# Reading a nanobody interface on a bean B3 domain

An arginine sits on a loop right beside a tyrosine, with a run of glutamates elsewhere on the same face. This mix of charged and aromatic side chains is our binding site on a TF-B3 domain-containing protein from the common bean, Phaseolus vulgaris.

Target sequence: MAVIPEEIVKLSAKGLFTTVNIRGENGHVDRAFAIEFENELEEEWTLSDSQGNIHIVYYNKDILCPQIVYRWSRLSDFYGFKGDHSILFRYVGNNSFNIIKISEGS

Starting nanobody, 118 residues: QVQLVESGGGLVQPGGSLRLSCVDSRSTSGNVSRNWYRQAPGKERELVAALLSNGTTNYADSVKGRFTISRDNAKNTVYLQMRDLKPEDTAVYYCNLIELSSPEYEPWGQGTQVTVSS

Co-folded model of the target and the binder:
Amino acid sequence: MAVIPEEIVKLSAKGLFTTVNIRGENGHVDRAFAIEFENELEEEWTLSDSQGNIHIVYYNKDILCPQIVYRWSRLSDFYGFKGDHSILFRYVGNNSFNIIKISEGS
Amino acid sequence: QVQLVESGGGLVQPGGSLRLSCVDSRSTSGNVSRNWYRQAPGKERELVAALLSNGTTNYADSVKGRFTISRDNAKNTVYLQMRDLKPEDTAVYYCNLIELSSPEYEPWGQGTQVTVSS
Repeated sequence: MAVIPEEIVKLSAKGLFTTVNIRGENGHVDRAFAIEFENELEEEWTLSDSQGNIHIVYYNKDILCPQIVYRWSRLSDFYGFKGDHSILFRYVGNNSFNIIKISEGS
Repeated sequence: QVQLVESGGGLVQPGGSLRLSCVDSRSTSGNVSRNWYRQAPGKERELVAALLSNGTTNYADSVKGRFTISRDNAKNTVYLQMRDLKPEDTAVYYCNLIELSSPEYEPWGQGTQVTVSS
């Protein structure tokens, strides 16, 4: 039986999967996630994909309407996004996220 | 207005090292992140290394362990120390600097060429 590192167990137990829904130029962050992690989330988020690419996006820190508000055009260009889509993230601490899945449409 | 000047590129053999420099002529301070991007011909510009405003560093997997981003505030300079260079690191390297109060503004310099070839 594999031993799961304590840090990973703690991250999973905090419900660290979240979805960001992209509508236009902004990504709408799951509000329950934003509230749960309000005290540790900052403005600059680092995103990593399974190929090892990284991106930086900017979070507005507004728990009433939590959004990623800048740098989506770079992601759109890099991945070839078309229209509205959703991105499933895994939060791995220190304002860092893994891109798990990109789904077109909503 | 921020003006960024990259330097330190050149031709180097595989396994070699280079240190890129980026001078911020405006001496920008405060909530600022400092980044290095690269773009190979025919490819999308990609983020290579980031020194975030809170001091955190992040690297693309392709360069992790080989590249180090750092700064010297006295010289208003950010560095990219590149070690164990590989042909796939061949690209034009750009720095940028983003003030968090105006994160939509992102000036780019002309870049500095790095070529890794035997």

All structures and binding changes here come from a computer model's assessment of predicted interfaces, not from measurements. Residues are numbered sequentially along each chain, without an antibody numbering scheme. Each design is built from, and compared with, the best design so far.

## CDR2 and CDR3 along the target's strands

What does Tyr59Val do in the nanobody's CDR2?

Prediction: Binding is far weaker, and the model finds no convincing pose. Tyr59 only grazes the target's Ile54, so its contacts don't explain the loss. The ring may support the nanobody's own structure.

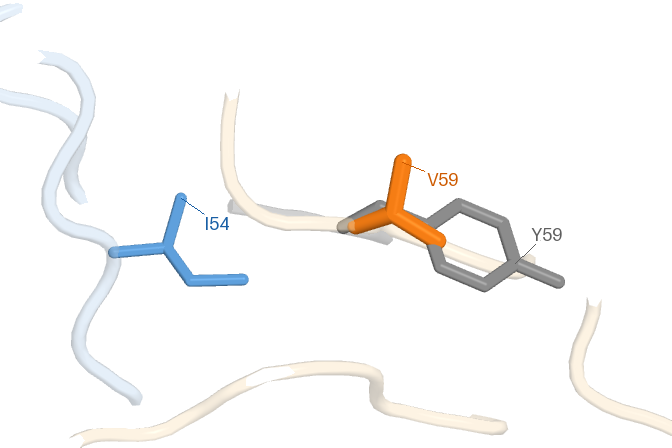
Tyr59Val near target Ile54, with the old side chain gray, the new one orange and target residues blue. Only one of the repeated predictions is pictured each time, with dashes for its possible hydrogen bonds; the discussion ignores those that don't recur across predictions.

How does Ile98Met/Glu104Asp fare in CDR3?

Prediction: It ranks about level. Met98 lies against the target's Tyr58 and Arg71 as isoleucine does, and the shorter Asp104 still reaches its Tyr70. Both mutations conserve chemistry and contacts, and neither is kept.

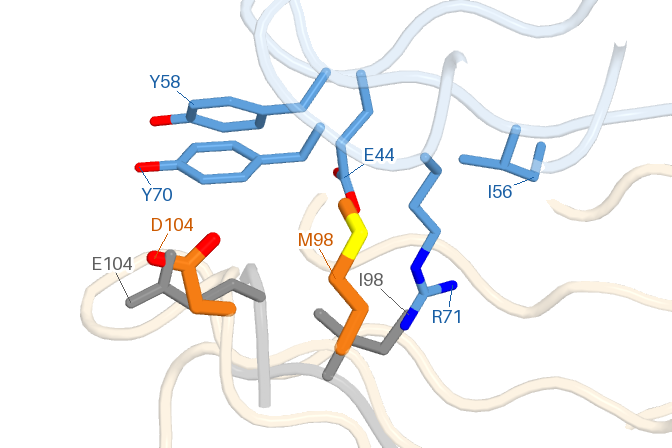
Ile98Met/Glu104Asp with target Tyr58, Tyr70 and Arg71.

What about Ser53Arg in CDR2?

Prediction: Binding hardly changes. Arginine keeps the backbone hydrogen bond to the target's Glu44 but trades serine's side-chain bond for a salt bridge to its Glu43. The nanobody's Tyr37 also stops packing against target Arg74. The changes seem to cancel, and serine stays.

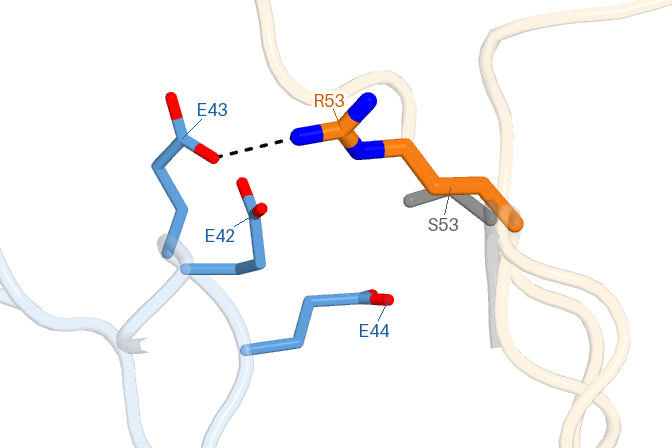
Ser53Arg with target Glu42, Glu43 and Glu44.

What happens with Ile98Val in CDR3?

Prediction: This design ranks higher and becomes the best so far. The smaller valine stays against the target's Tyr58 but no longer touches its Arg71, and the nanobody's Tyr37 loses its packing against target Arg74. Fewer contacts offer no obvious reason for a gain.

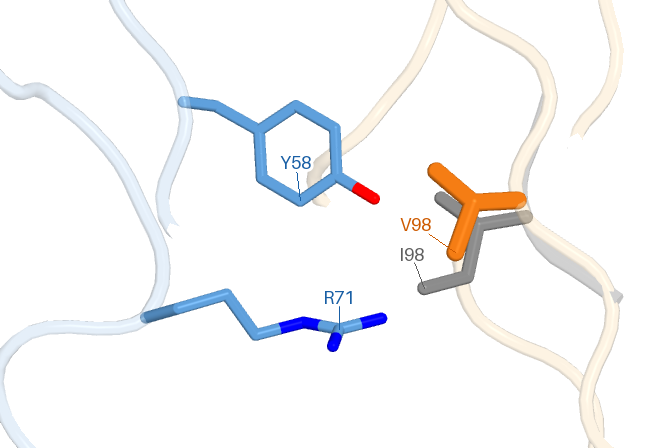
Ile98Val with target Tyr58 and Arg71.

## The arginine and tyrosine patch

How does Glu106Leu affect CDR3?

Prediction: A large loss, with no reliable pose. Glu106 rests against the target's Arg71 and forms salt bridges with both Arg71 and Arg74. Leucine can pack but cannot pair with a charge, which probably accounts for the drop.

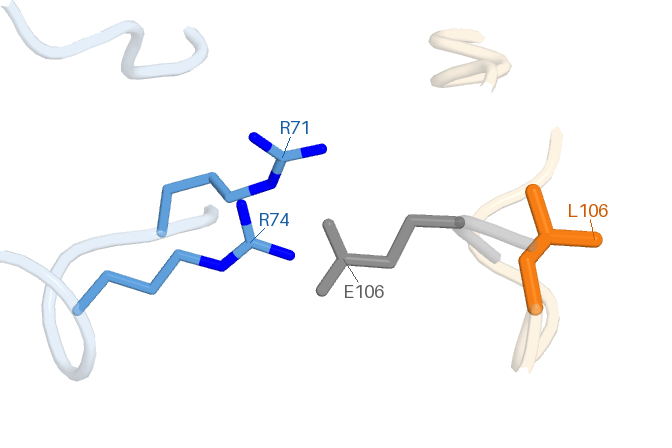
Glu106Leu laid onto the earlier pose, with target Arg71 and Arg74.

And Leu52Phe/Pro103Val, spanning CDR2 and CDR3?

Prediction: The design is much less likely to bind, and the model cannot place it confidently. Leu52 sits against the target's Glu44 and Ile56, and Pro103 against its Tyr58 and Tyr70. Phenylalanine might crowd the first site or valine loosen the loop at the second, but the pair doesn't tell us which.

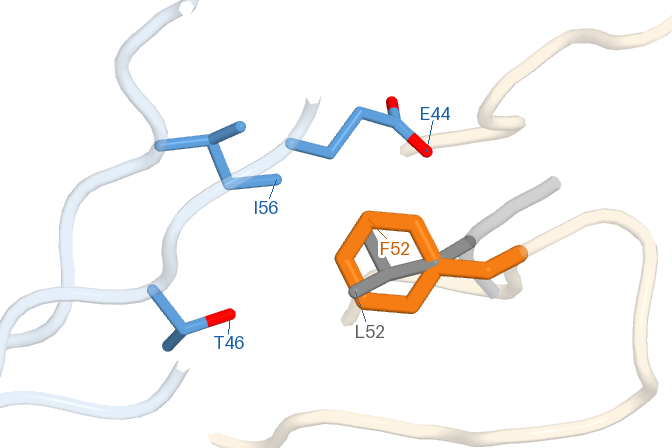
Leu52Phe laid onto the earlier pose, with target Glu44, Thr46 and Ile56.

## The surface around target Thr46

What does Asn58Asp do in CDR2?

Prediction: It scores far below the best design so far, without a dependable pose. Asn58 packs against and hydrogen-bonds to the target's Thr46. Aspartate has nearly the same shape, but it lacks the amide's hydrogen-bond donor and brings negative charge to an already acidic face. Either could matter.

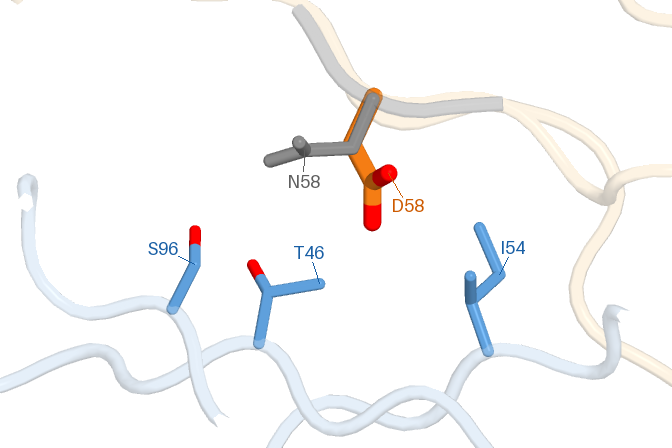
Asn58Asp laid onto the earlier pose, with target Thr46, Ile54 and Ser96.

What does Asn58Lys do at the same position?

Prediction: Binding is stronger, and Lys58 is carried forward with Val98. Lysine gives up the hydrogen bond to target Thr46, but still lies against it and reaches on to bond with target Ser96. The nanobody's Leu52 now also touches Thr46, while its Asn54 loses a bond to target Glu42. A long, positive hydrogen-bond donor seems to suit this spot.

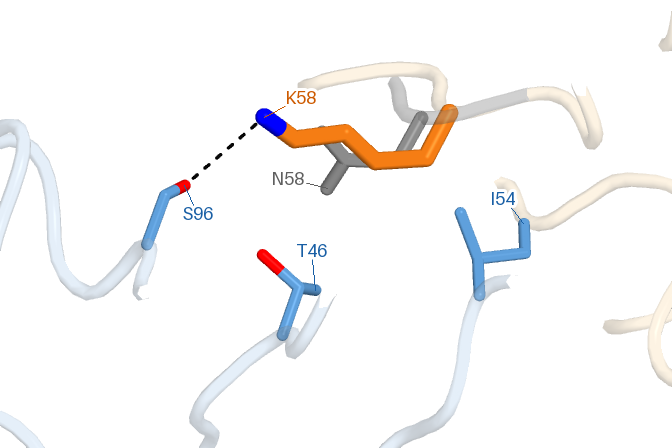
Asn58Lys with target Thr46, Ile54 and Ser96.

How does Lys58Asn/Leu100Lys compare?

Prediction: It ranks far lower. The nanobody's Asn58 regains its bond to target Thr46, but the Ser96 bond and Leu52's packing on Thr46 disappear. In CDR3, Lys100 lies against target Glu44, as leucine does, and adds packing and a salt bridge with Glu43. The nanobody's Ser33 also bonds to target Tyr58. Undoing Lys58 probably explains part of the loss, and Lys100's share is unclear.

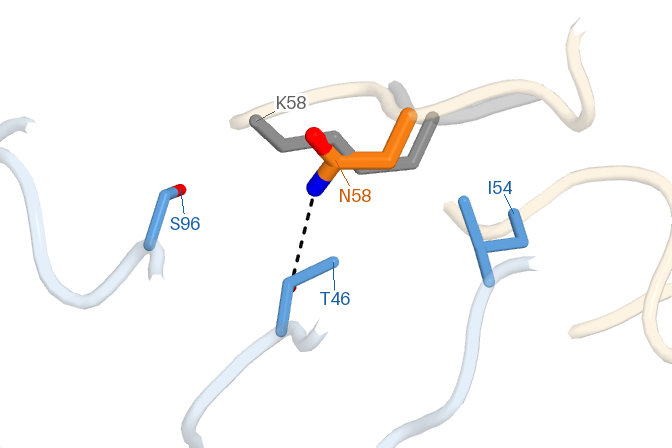
Lys58Asn with target Thr46, Ile54 and Ser96.

## CDR1 and CDR3 around target Tyr58 and Tyr70

What comes of Asn35Gly/Glu104Ile?

Prediction: Binding is much weaker, and no trustworthy pose emerges. Asn35 in CDR1 just brushes the target's Ile56, while Glu104 in CDR3 leans on its Tyr70. Glycine may destabilize the nanobody's strand, or the acid may be missed near the target's arginines. The two effects can't be separated.

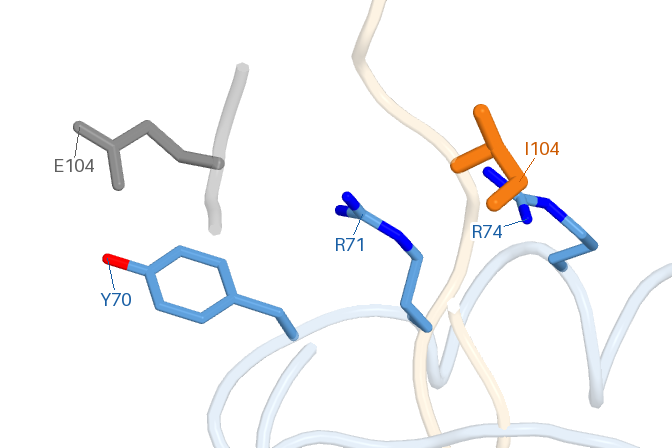
Glu104Ile laid onto the earlier pose, with target Tyr70, Arg71 and Arg74.

Where does Glu106Arg rank?

Prediction: Far lower, with the model unsure where the nanobody sits. A positive side chain replaces the salt-bridge partner of target Arg71 and Arg74 and likely repels them. Together with the leucine result, this suggests the negative charge matters.

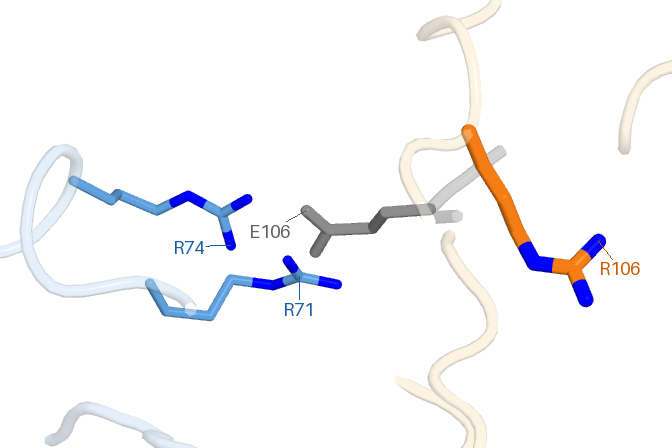
Glu106Arg laid onto the earlier pose, with target Arg71 and Arg74.

How does Ser33Met/Pro103Glu fare?

Prediction: A large loss, and the pose is uncertain. Ser33 in CDR1 hydrogen-bonds to the target's Glu44, which methionine's side chain cannot replicate. Pro103 nestles against target Tyr58 and Tyr70, with its backbone bonded to Arg71, and glutamate puts a flexible, charged group there. Either mutation could be responsible.

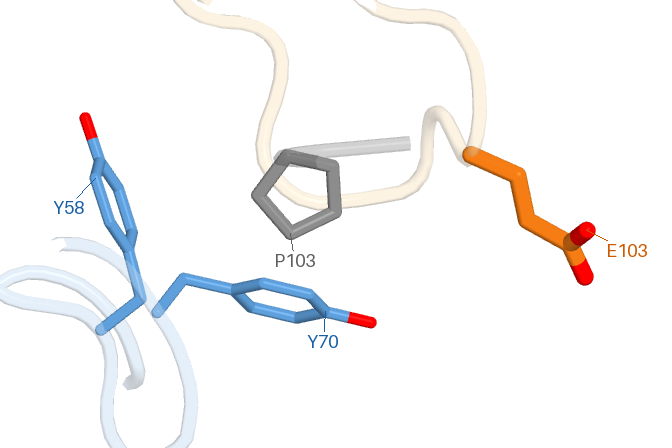
Pro103Glu laid onto the earlier pose, with target Tyr58 and Tyr70.

What happens with Val98Ile, a return to the starting residue?

Prediction: The ranking barely moves, and valine stays. Both side chains touch only the target's Tyr58 here. Valine's earlier advantage therefore appears to depend on the surrounding design.

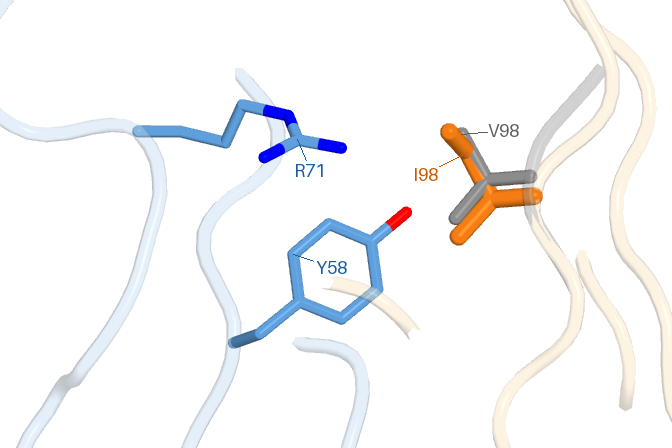
Val98Ile with target Tyr58 and Arg71.

What about Leu100Asn in CDR3?

Prediction: This design is far less likely to bind. Leucine packs against the target's Glu44, whereas asparagine only skims Glu44 and Tyr58. The nanobody's Ser33 gains a bond to target Tyr58, but its Tyr37 and Pro103 lose theirs to target Arg74 and Arg71, respectively. Nonpolar bulk at position 100 may help seat the loop.

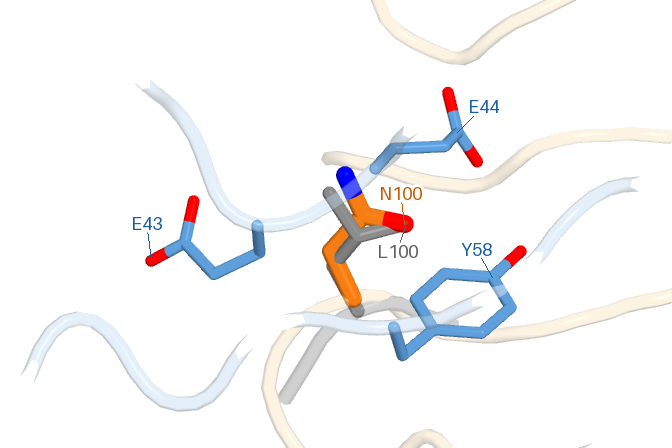
Leu100Asn with target Glu43, Glu44 and Tyr58.

What does Pro103Asp do on its own?

Prediction: It scores far lower and has no credible pose. Aspartate replaces the ring that fits against target Tyr58 and Tyr70, and may disturb the backbone bond to Arg71. Every design lacking this proline fares badly, hinting that its rigidity or shape matters, though only this one isolates the position.

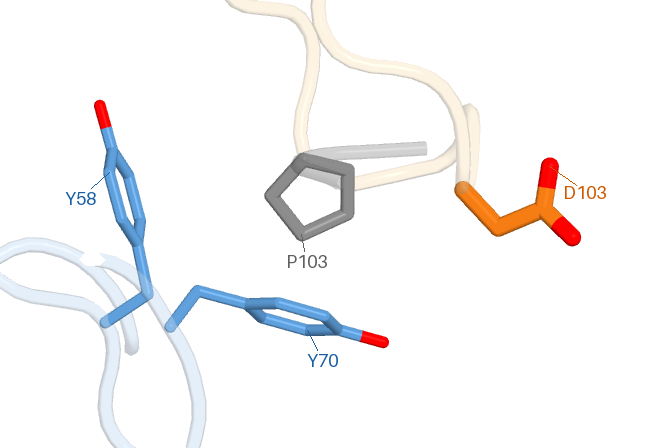
Pro103Asp laid onto the earlier pose, with target Tyr58 and Tyr70.

## The glutamate patch

How does Ser53Asp affect CDR2?

Prediction: Binding is far weaker, and the model settles on no clear pose. Ser53 bonds to the target's Glu44 through both backbone and side chain. Since arginine is tolerated here, the likely problem is placing an acid beside target Glu42, Glu43 and Glu44.

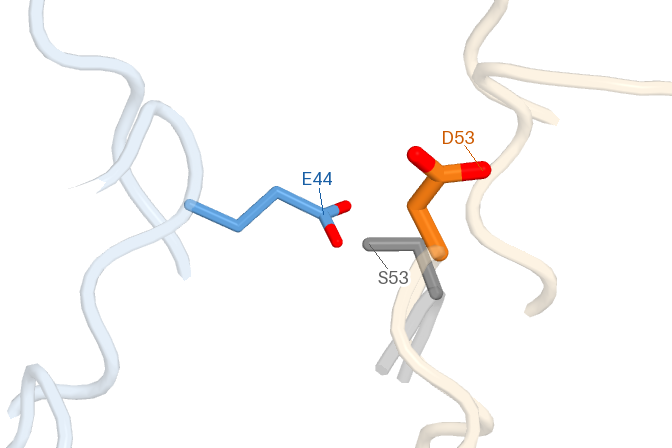
Ser53Asp laid onto the earlier pose, with target Glu44.

What comes of Asn35Gln/Leu100Ile, in CDR1 and CDR3?

Prediction: A gain, and both mutations are kept. Where Asn35 scarcely reaches target Ile56, the longer Gln35 packs against it and hydrogen-bonds to target Glu44, Tyr58 and Arg71. Ile100 extends leucine's packing from target Glu44 to Glu43 and Tyr58 as well. The nanobody's Tyr37 and Asn96 gain bonds to target Arg71, while its Pro103 loses one and its Leu47 leaves target His55. Both mutations plausibly contribute, but neither is tested alone.

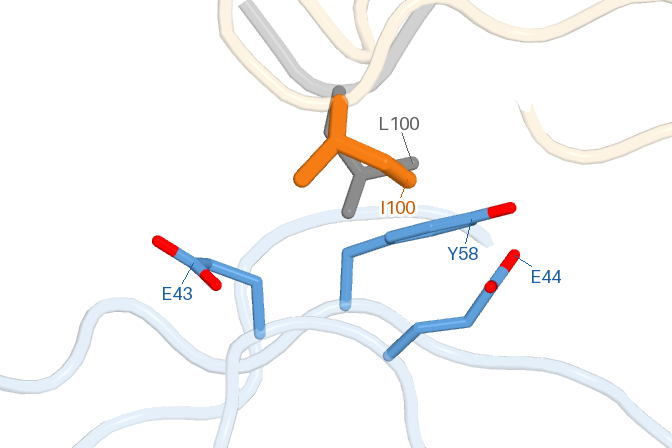
Leu100Ile with target Glu43, Glu44 and Tyr58.

## The whole interface

The best design overall carries Asn35Gln/Asn58Lys/Ile98Val/Leu100Ile. Its predicted binding is far stronger than the starting nanobody's, and the model is confident in its interface.

Final sequence: QVQLVESGGGLVQPGGSLRLSCVDSRSTSGNVSRQWYRQAPGKERELVAALLSNGTTKYADSVKGRFTISRDNAKNTVYLQMRDLKPEDTAVYYCNLVEISSPEYEPWGQGTQVTVSS

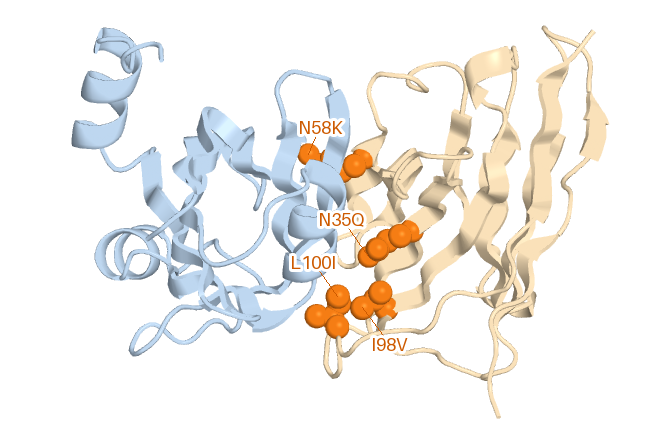
The final complex, with the target pale blue, the nanobody pale orange and the side chains that differ from the start as orange spheres.

## What this target wants

The predictions favor hydrogen-bonding partners for the target's Glu44 and Arg71. The nanobody's Ser33, Gln35 and Ser53 serve the first, and its Gln35, Tyr37 and Asn96 serve the second. At nanobody position 58, they favor a lysine that lies along target Thr46 and reaches Ser96.

Around the target's Tyr58 and Tyr70, the model prefers nonpolar CDR3 side chains: valine or isoleucine at 98, isoleucine or leucine at 100, and proline at 103. The nanobody's Leu47 covers target Ile54 and Ile56, and its Asp61 makes a backbone bond to target Gly52, though neither is varied here.

The predictions argue against aspartate at nanobody positions 53, 58 and 103, and against asparagine at 100. They also favor keeping the nanobody's Tyr59, despite its slight contact, and its Glu106, whose replacements both rank far lower even though its salt bridges are not among the final design's contacts.